The target is the chaperone NapD from Aliamphritea, and the binder is a 66-residue minibinder.

Target sequence: MNAQQDDSYHDDKDLHIASLVVMSHPDHLQQVQETIFSIPGTEIPNSTPEGKLVVVLEADDQAQLLDRIDHIQGADHILSASLVYHHIA

Starting binder sequence: SPARAFARELYHASQEELEEIRADFDRTVAELEAAGDEEGARGNRQLRANTEIFMENLRKFRAAQQ

A model of the two together, with the target as the first chain:
Amino acid sequence: MNAQQDDSYHDDKDLHIASLVVMSHPDHLQQVQETIFSIPGTEIPNSTPEGKLVVVLEADDQAQLLDRIDHIQGADHILSASLVYHHIA
Amino acid sequence: SPARAFARELYHASQEELEEIRADFDRTVAELEAAGDEEGARGNRQLRANTEIFMENLRKFRAAQQ
């Protein structure tokens, strides 16, 4: 399932939830947001004009989650993506 | 959600607040180890490590803006 989901209504089994703080080049913030939105299971609850973003990810297993994190970490104009929280629900 | 809340906490934190968050994890780990809760201690050690990596990336980000 590729849609973003509300945390108040989710399956407690096998759901991997992670959050990242992303630092990006501010001149390319819109492109960075579009790249992140293209990744299934993502949402961006916060961003600043200086290029700092909070990203929340959901995935069905650890391998899928790590692939999505790696996609963000390697994207154009992203300077860093720090995994700050990981939970298996 | 805890994931969103913690990410927002780090996202908003000053350097001083980040150092205190790190110290709080150290205290929590010690308490959980004393209680025999190794799973809880491991989780908090991971959160502490994640915070350290974030602080390093934040430092690099700030340096790159000069």
């Amino acid at each position: 399932m590729n849609a973003q989901q509300d945390d108040s209504y989710h399956d407690d089994k096998d759901l991997h939830i992670a959050s990242l703080v992303v630092m990006s080049h501010p001149d390319h913030l819109q492109q960075v947001q579009e790249t992140i939105f293209s990744i299934p299971g993502t949402e961006i609850p916060n961003s600043t004009p200086e290029g700092k973003l909070v990203v929340v990810l959901e995935a069905d297993d650890q391998a899928q989650l790590l692939d999505r994190i790696d996609h963000i970490q390697g994207a154009d104009h992203i300077l860093s993506a720090s995994l700050v929280y990981h939970h298996i629900a | 959600s805890p994931a969103r809340a913690f990410a927002r906490e780090l996202y908003h934190a000053s350097q001083e607040e980040l150092e205190e968050i790190r110290a709080d994890f150290d205290r929590t780990v010690a308490e959980l180890e004393a209680a025999g809760d190794e799973e809880g201690a491991r989780g908090n050690r991971q959160l502490r490590a994640n915070t350290e990596i974030f602080m390093e990336n934040l430092r690099k980000f700030r340096a790159a803006q000069q």

Every structure and every binding outcome below was computed by a model, and none was measured in a lab.

Step 1 tested A7Y + L47A, one mutation on helix 1 of the binder and one on helix 3. The binding call for A7Y + L47A against the target was a large predicted loss, so the starting design stayed the reference. In the reference, the binder's A7 made only light contact with the target's S19, L20, V21, V54 and V84, while L47 packed against the target's Y85. The model could not place the double mutant reliably, so its new contacts can't be read. Tyrosine is far bulkier than alanine, and the L47A change gives up greasy surface, so either could have hurt; the pair doesn't say which.

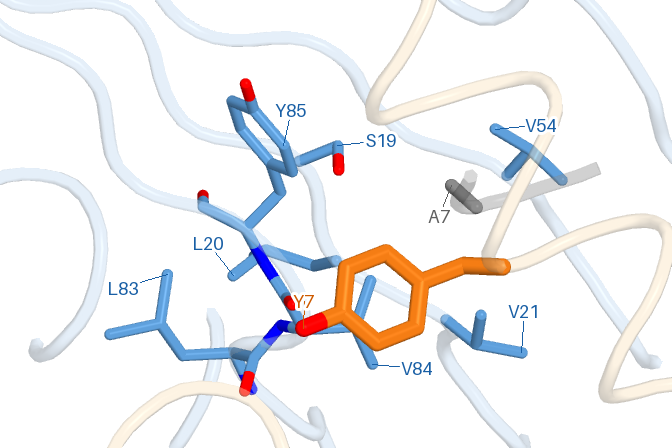
Close-up of A7Y, laid onto the earlier design's pose, with the old side chain in gray, the new one in orange and the target's S19, L20, V21, V54, L83, V84 and Y85 in blue. Dashes in these pictures mark polar contacts in a single prediction; the text follows the consensus of the predictions, so the two can differ.

Step 2 tested N57F on helix 3. What happened to predicted binding with N57F was that it went down, by a lot, and the reference was kept. The binder's N57 had rested on the target's S80 and hydrogen-bonded to S82. The mutant gave no trustworthy placement. A likely reason is that phenylalanine's side chain cannot hydrogen-bond, which leaves a polar serine pair facing a greasy ring.

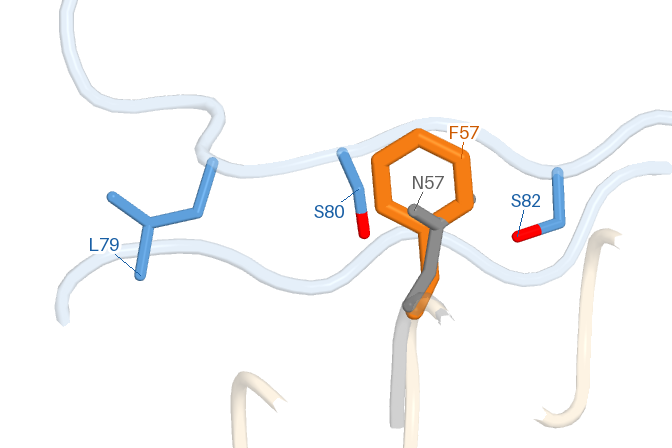
Close-up of N57F, laid onto the earlier design's pose, with the target's L79, S80 and S82.

Step 3 tested A3D, near the start of helix 1. In comparison to the running best, the binder carrying A3D showed a large predicted loss of affinity for the target, and the mutation was dropped. The binder's A3 had touched the target's Y85, and its backbone had hydrogen-bonded to S19. With aspartate there, the model no longer settled on a dependable complex. Aspartate brings a negative charge to a spot where a small, uncharged side chain had sat, and that is probably what it tolerates poorly.

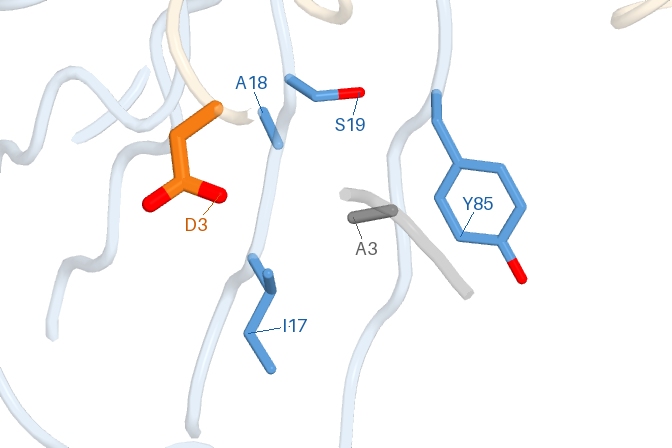
Close-up of A3D, laid onto the earlier design's pose, with the target's I17, A18, S19 and Y85.

Step 4 tested L47F on helix 3. The binding call for L47F against the target was a predicted loss, plain but not among the largest, and the reference stood. Both the old leucine and the new phenylalanine packed on the target's Y85, so the direct contact survived. The changes came from the binder's other residues: R4 no longer reached the target's V56, and the side chain of N50 lost its hydrogen bond to the backbone of V84. Perhaps the larger ring fits at its neighbors' expense.

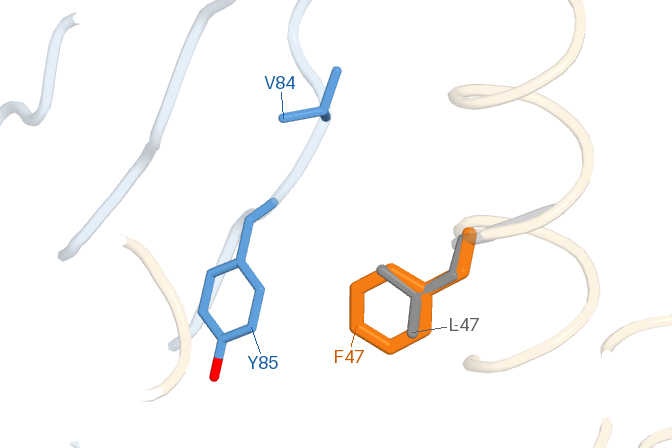
Close-up of L47F with the target's V84 and Y85.

Step 5 tested F6Y + L10F, both on helix 1. What happened to predicted binding with F6Y + L10F was a steep drop, and neither mutation was carried forward. In the reference, the binder's F6 packed on the target's V84 and Y85, and L10 packed on V84. The double mutant had no reliable placement. One change adds a polar hydroxyl and the other adds bulk, both against a hydrophobic valine. Either might be to blame, and this step can't separate them.

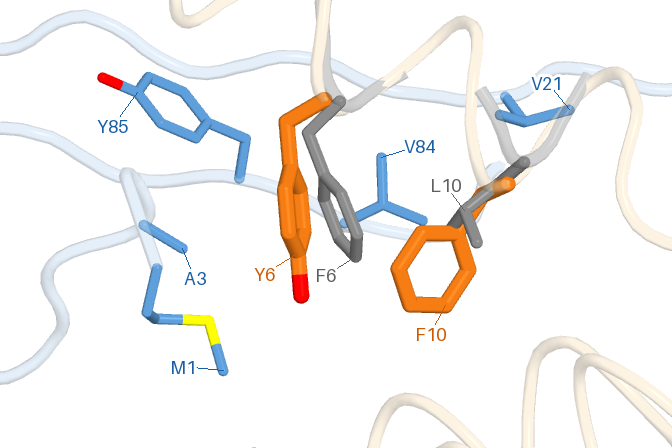
Close-up of F6Y + L10F with the target's M1, A3, V21, V84 and Y85.

Step 6 tested R8E on helix 1, a swap of positive charge for negative. In comparison to the running best, the binder carrying R8E showed a large predicted gain in affinity for the target, and it became the new reference. The binder's R8 had hydrogen-bonded to the target's N46 and packed on N46 and V54; E8 kept only the V54 contact. Elsewhere, the binder's Y11 picked up a contact with S47, while R4 lost its salt bridge with E43. On paper that is more lost than gained, so the contacts don't explain the improvement.

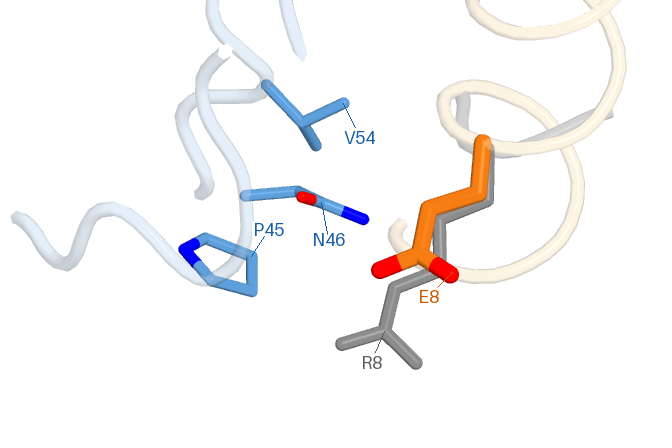
Close-up of R8E with the target's P45, N46 and V54.

Step 7 tested P2I, at the start of helix 1. The binding call for P2I against the target was no predicted change, so the reference, now with E8, was kept. The binder's P2 packed on the target's Y85, and I2 did the same. Both side chains are nonpolar and modest in size, which probably makes them interchangeable against that tyrosine.

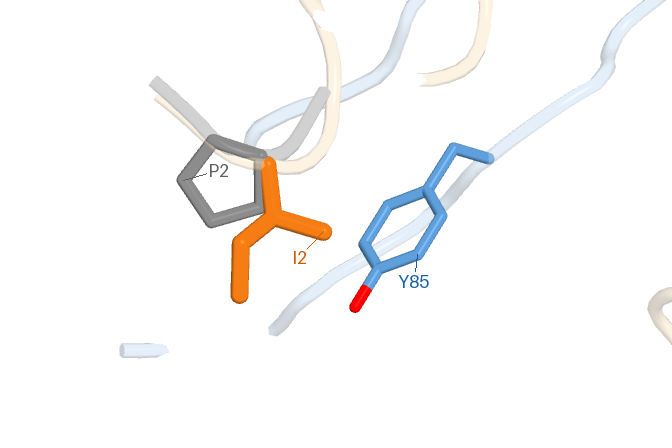
Close-up of P2I with the target's Y85.

Step 8 tested A7Q on helix 1. What happened to predicted binding with A7Q was that it fell sharply, and the mutation was dropped. This is the same alanine as in step 1, lying lightly against the target's S19, L20, V21, V54 and V84. No dependable placement came out for the mutant. Glutamine is both longer and more polar than alanine, so a tight, mostly hydrophobic spot would be expected to reject it.

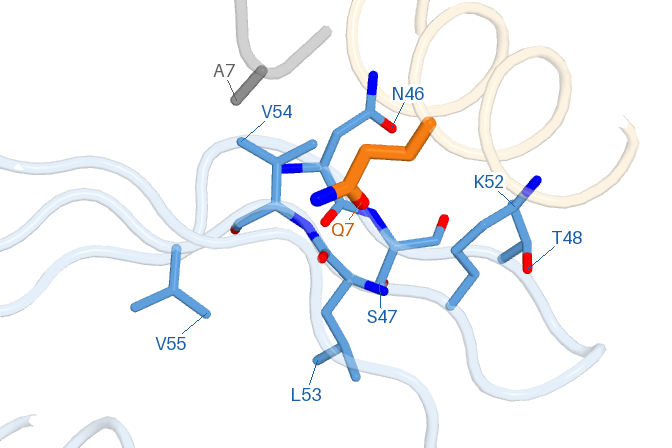
Close-up of A7Q, laid onto the earlier design's pose, with the target's N46, S47, T48, K52, L53, V54 and V55.

Step 9 tested F6V on helix 1. In comparison to the running best, the binder carrying F6V showed a large predicted loss of affinity for the target, and F6 stayed. The binder's F6 covered the target's V84 and Y85. The valine version could not be placed with confidence. Valine is still hydrophobic, so greasiness alone seems not to be enough here; the missing size and aromatic ring are the likely cost.

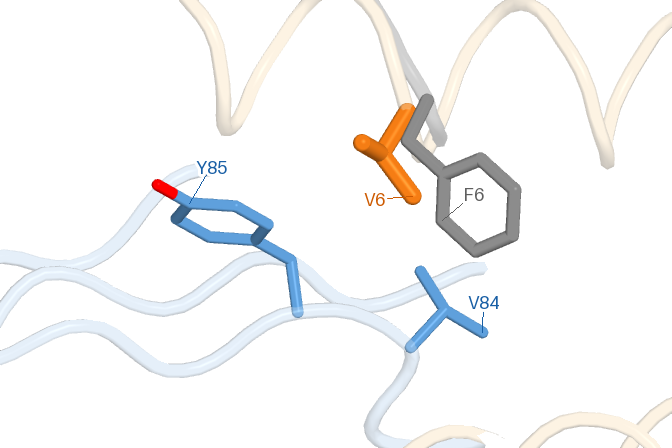
Close-up of F6V with the target's V84 and Y85.

Step 10 tested R4K on helix 1. The binding call for R4K against the target was no predicted change, and the reference was kept. In the reference, the binder's R4 rested on the target's P45; K4 touched both P45 and V56. The positive charge was preserved, and the small extra contact evidently made little difference to the prediction.

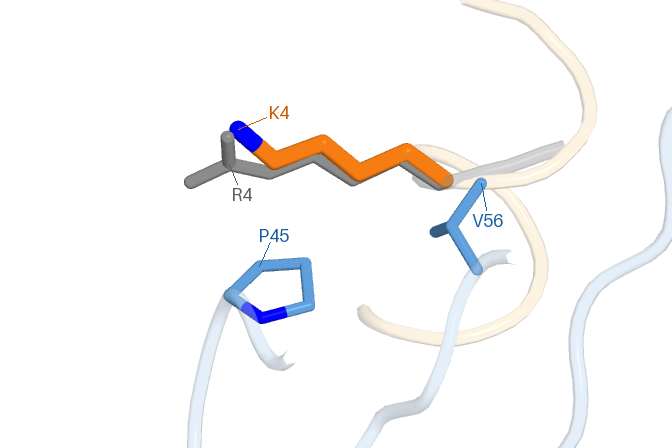
Close-up of R4K with the target's P45 and V56.

Step 11 tested F6K + N50S, on helix 1 and helix 3. What happened to predicted binding with F6K + N50S was another large fall, and the pair was discarded. The binder's F6 had packed on the target's V84 and Y85, while the side chain of N50 had hydrogen-bonded to the backbone of V84 and packed on that residue too. The mutant had no reliable pose. Putting a charged lysine in place of an aromatic ring is a plausible cause, but the shorter serine may have added to it.

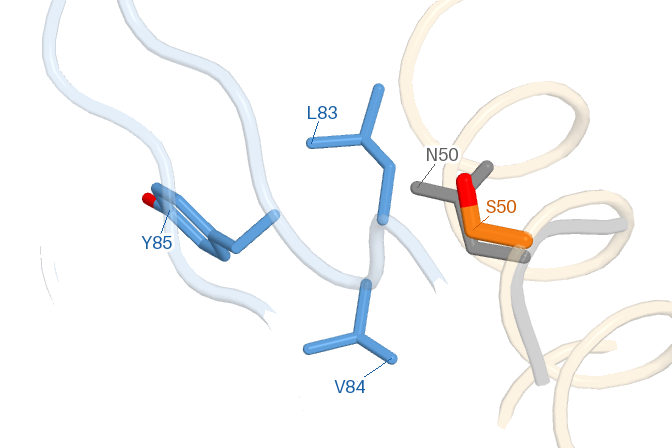
Close-up of N50S, laid onto the earlier design's pose, with the target's L83, V84 and Y85.

Step 12 tested Y11F + A64L, on helix 1 and near the end of helix 3. In comparison to the running best, the binder carrying Y11F + A64L showed a predicted gain in affinity for the target, and it became the new reference. The binder's Y11 had packed on the target's N46, S47, T48, K52, L53 and V54, with side-chain hydrogen bonds to N46 and to the backbones of S47 and T48. F11 lost those bonds but kept all the packing, along with its own backbone's bond to K52. At the other site, A64 had no steady contact, and L64 packed on the target's L79. The binder's E8 also swapped its V54 contact for a hydrogen bond to N46. The added greasy contact at L79 may have helped, but the two mutations were never tested apart.

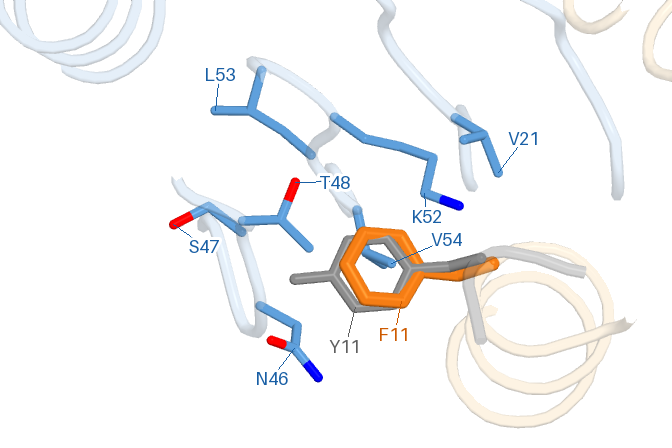
Close-up of Y11F with the target's V21, N46, S47, T48, K52, L53 and V54.

Step 13 tested F6M + E39T, on helix 1 and helix 3. The binding call for F6M + E39T against the target was a large predicted loss, so the reference kept F6 and E39. The binder's M6 still packed on the target's V84 and Y85, just as F6 had, and position 39 had no steady contact either way. Two contacts disappeared elsewhere: the binder's R4 with V56, and L47 with Y85. Methionine is hydrophobic but lacks an aromatic ring, which may matter here, though the mutations came as a pair.

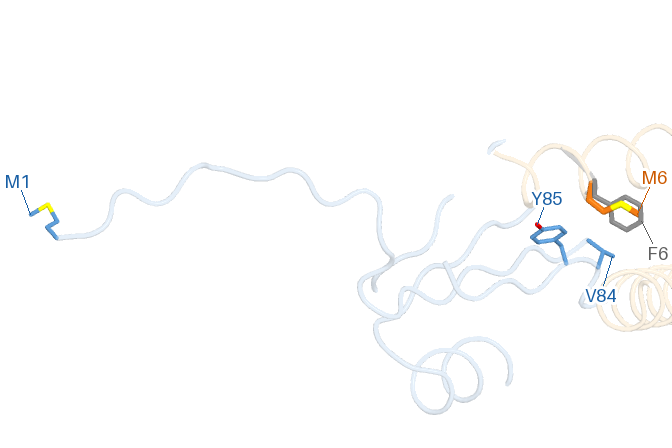
Close-up of F6M with the target's M1, V84 and Y85.

Step 14 tested E9D on helix 1. What happened to predicted binding with E9D was that it stayed put, and the reference did too. Neither the glutamate nor the aspartate made a steady contact with the target. The two carry the same charge and differ only slightly in length, so a flat result is unsurprising.

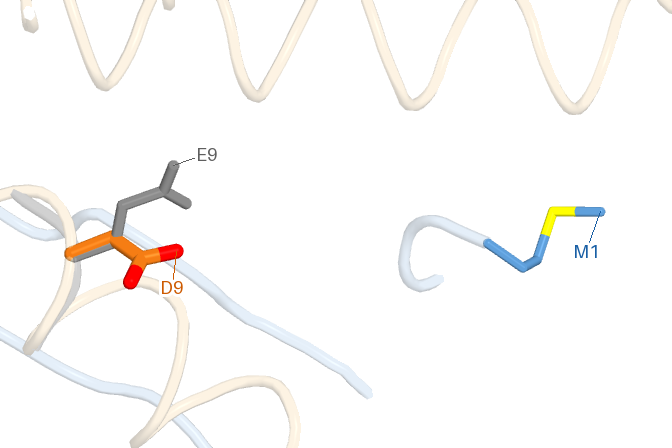
Close-up of E9D with the target's M1.

Step 15 tested L47R + L58R, both on helix 3. In comparison to the running best, the binder carrying L47R + L58R showed a large predicted loss of affinity for the target, and both leucines were kept. R47 still packed on the target's Y85 and R58 on M23, as the leucines had. But the binder's R4 lost V56, and the side chain of N50 lost its hydrogen bond to the backbone of V84. Two positive charges replacing two greasy side chains is the likely problem, with the share of each unknown.

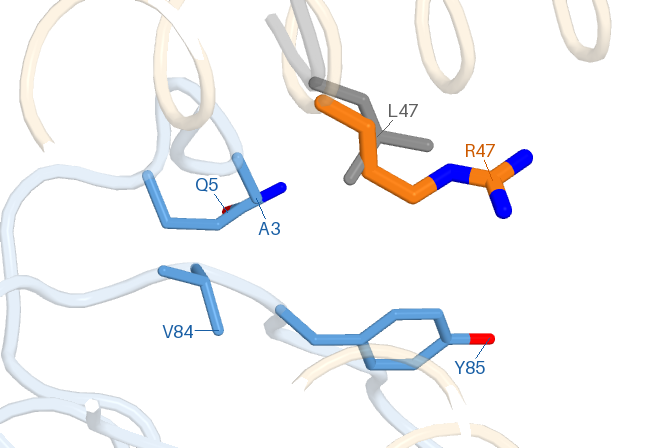
Close-up of L47R with the target's A3, Q5, V84 and Y85.

Step 16 tested L10M + N57L, on helix 1 and helix 3. The binding call for L10M + N57L against the target was a large predicted loss, and the pair was dropped. The binder's L10 had packed on the target's V84; N57 had packed on S80 and hydrogen-bonded to S82. The mutant could not be placed reliably. Leucine, like the phenylalanine of step 2, has no side-chain hydrogen bond to offer S82, so N57L is a reasonable suspect, though not an isolated one.

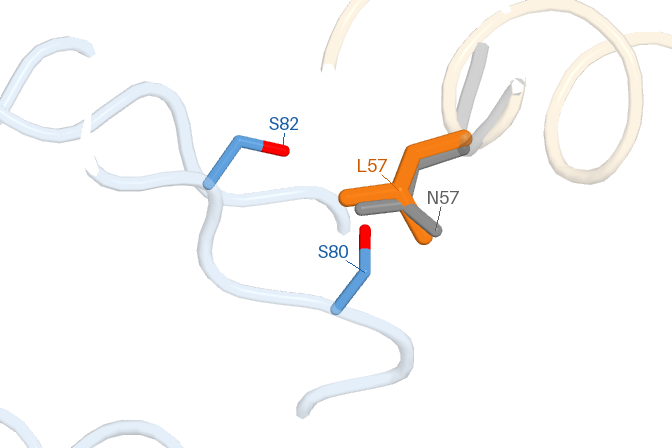
Close-up of N57L, laid onto the earlier design's pose, with the target's S80 and S82.

Step 17 tested A3V on helix 1. What happened to predicted binding with A3V was essentially nothing, and the reference was retained. V3 kept its backbone hydrogen bond to the target's S19 and its contact with Y85, and it also packed on I17, A18 and S19. Those added contacts did not improve the prediction. Valine is small and uncharged, like alanine, which may be why it was tolerated where aspartate was not.

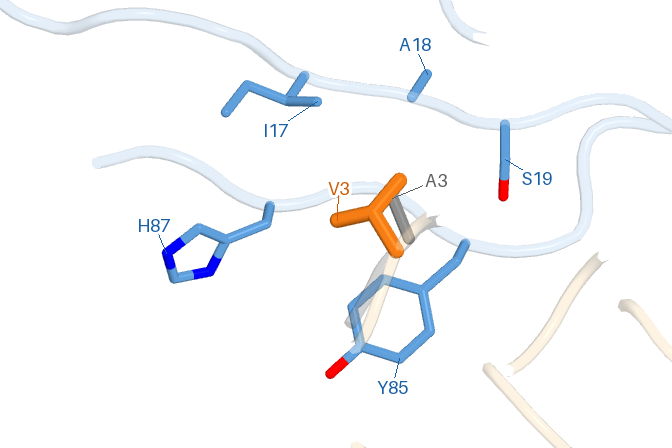
Close-up of A3V with the target's I17, A18, S19, Y85 and H87.

Step 18 tested R42A + N57S, both on helix 3. In comparison to the running best, the binder carrying R42A + N57S showed a predicted loss of affinity for the target, plain rather than large, and neither mutation was kept. Position 42 had no steady contact before or after. At position 57, serine held the hydrogen bond to the target's S82 but lost the packing on S80, as its smaller size would suggest. That may account for the loss, although R42A came along with it.

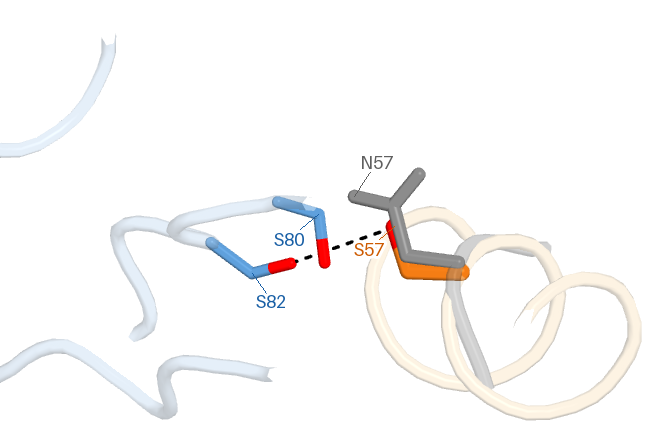
Close-up of N57S with the target's S80 and S82.

Step 19 tested E9K + L10M, neighbors on helix 1. The binding call for E9K + L10M against the target was a plain predicted loss, and the reference held. K9 made no steady contact, as with E9, and M10 still packed on the target's V84. Around them, contacts shifted: the side chain of the binder's N50 moved its hydrogen bond from the backbone of V84 to that of L83 and stopped packing on V84, F54 gained V84, and Q65 gained a hydrogen bond to the backbone of E50. With gains and losses mixed, the contacts don't settle the cause.

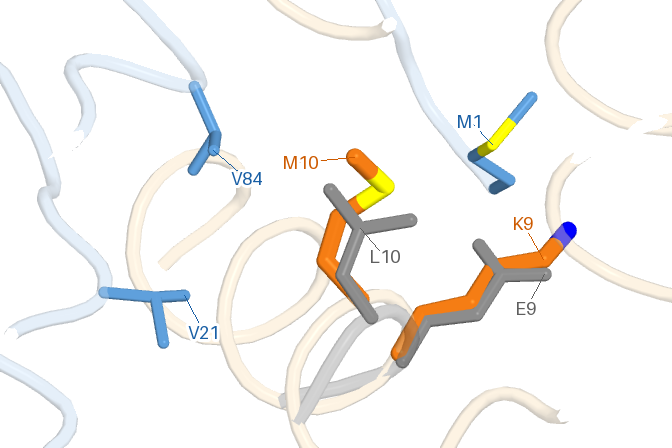
Close-up of E9K + L10M with the target's M1, V21 and V84.

The overall best is therefore the design from step 12, carrying R8E + Y11F + A64L, with a large predicted gain over the start.

Final binder sequence: SPARAFAEELFHASQEELEEIRADFDRTVAELEAAGDEEGARGNRQLRANTEIFMENLRKFRALQQ

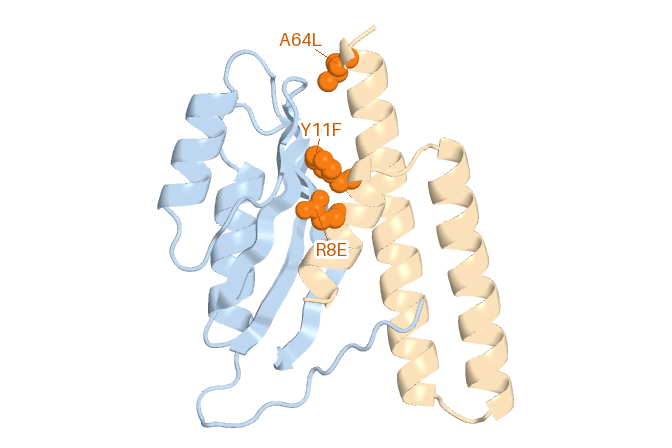
The whole final complex, with the target in pale blue, the binder in pale orange and the side chains that differ from the start as orange spheres.

What the predictions favor against this target is a greasy binder face with a few well-placed polar groups. The clearest demand is at position 6, against the target's V84 and Y85: keep phenylalanine. Valine alone was a large loss, and tyrosine, lysine and methionine all failed in pairs. Next to it, position 7 wants something as small as alanine, since glutamine alone was rejected and tyrosine failed in company. Position 3 accepts alanine or valine but not the charge of aspartate.

On helix 3, position 57 favors asparagine, which both packs on S80 and hydrogen-bonds to S82. Phenylalanine was a large loss by itself, and leucine and serine did no better in pairs. Position 47 favors leucine against Y85; phenylalanine alone was worse, and the alanine and arginine versions also lost, each with a partner mutation. Leucine also looks the safer choice at position 10, and at position 58 against M23, but neither was tested alone.

Some positions are forgiving: proline or isoleucine at 2, arginine or lysine at 4, glutamate or aspartate at 9. Glutamate at position 8 is strongly favored over arginine, for reasons the contacts don't reveal. Phenylalanine at 11 and leucine at 64 are favored as a pair, with the credit unassigned. The main things to avoid are charge or excess bulk in the tight spots along helix 1, and greasy side chains facing the serines at 80 and 82.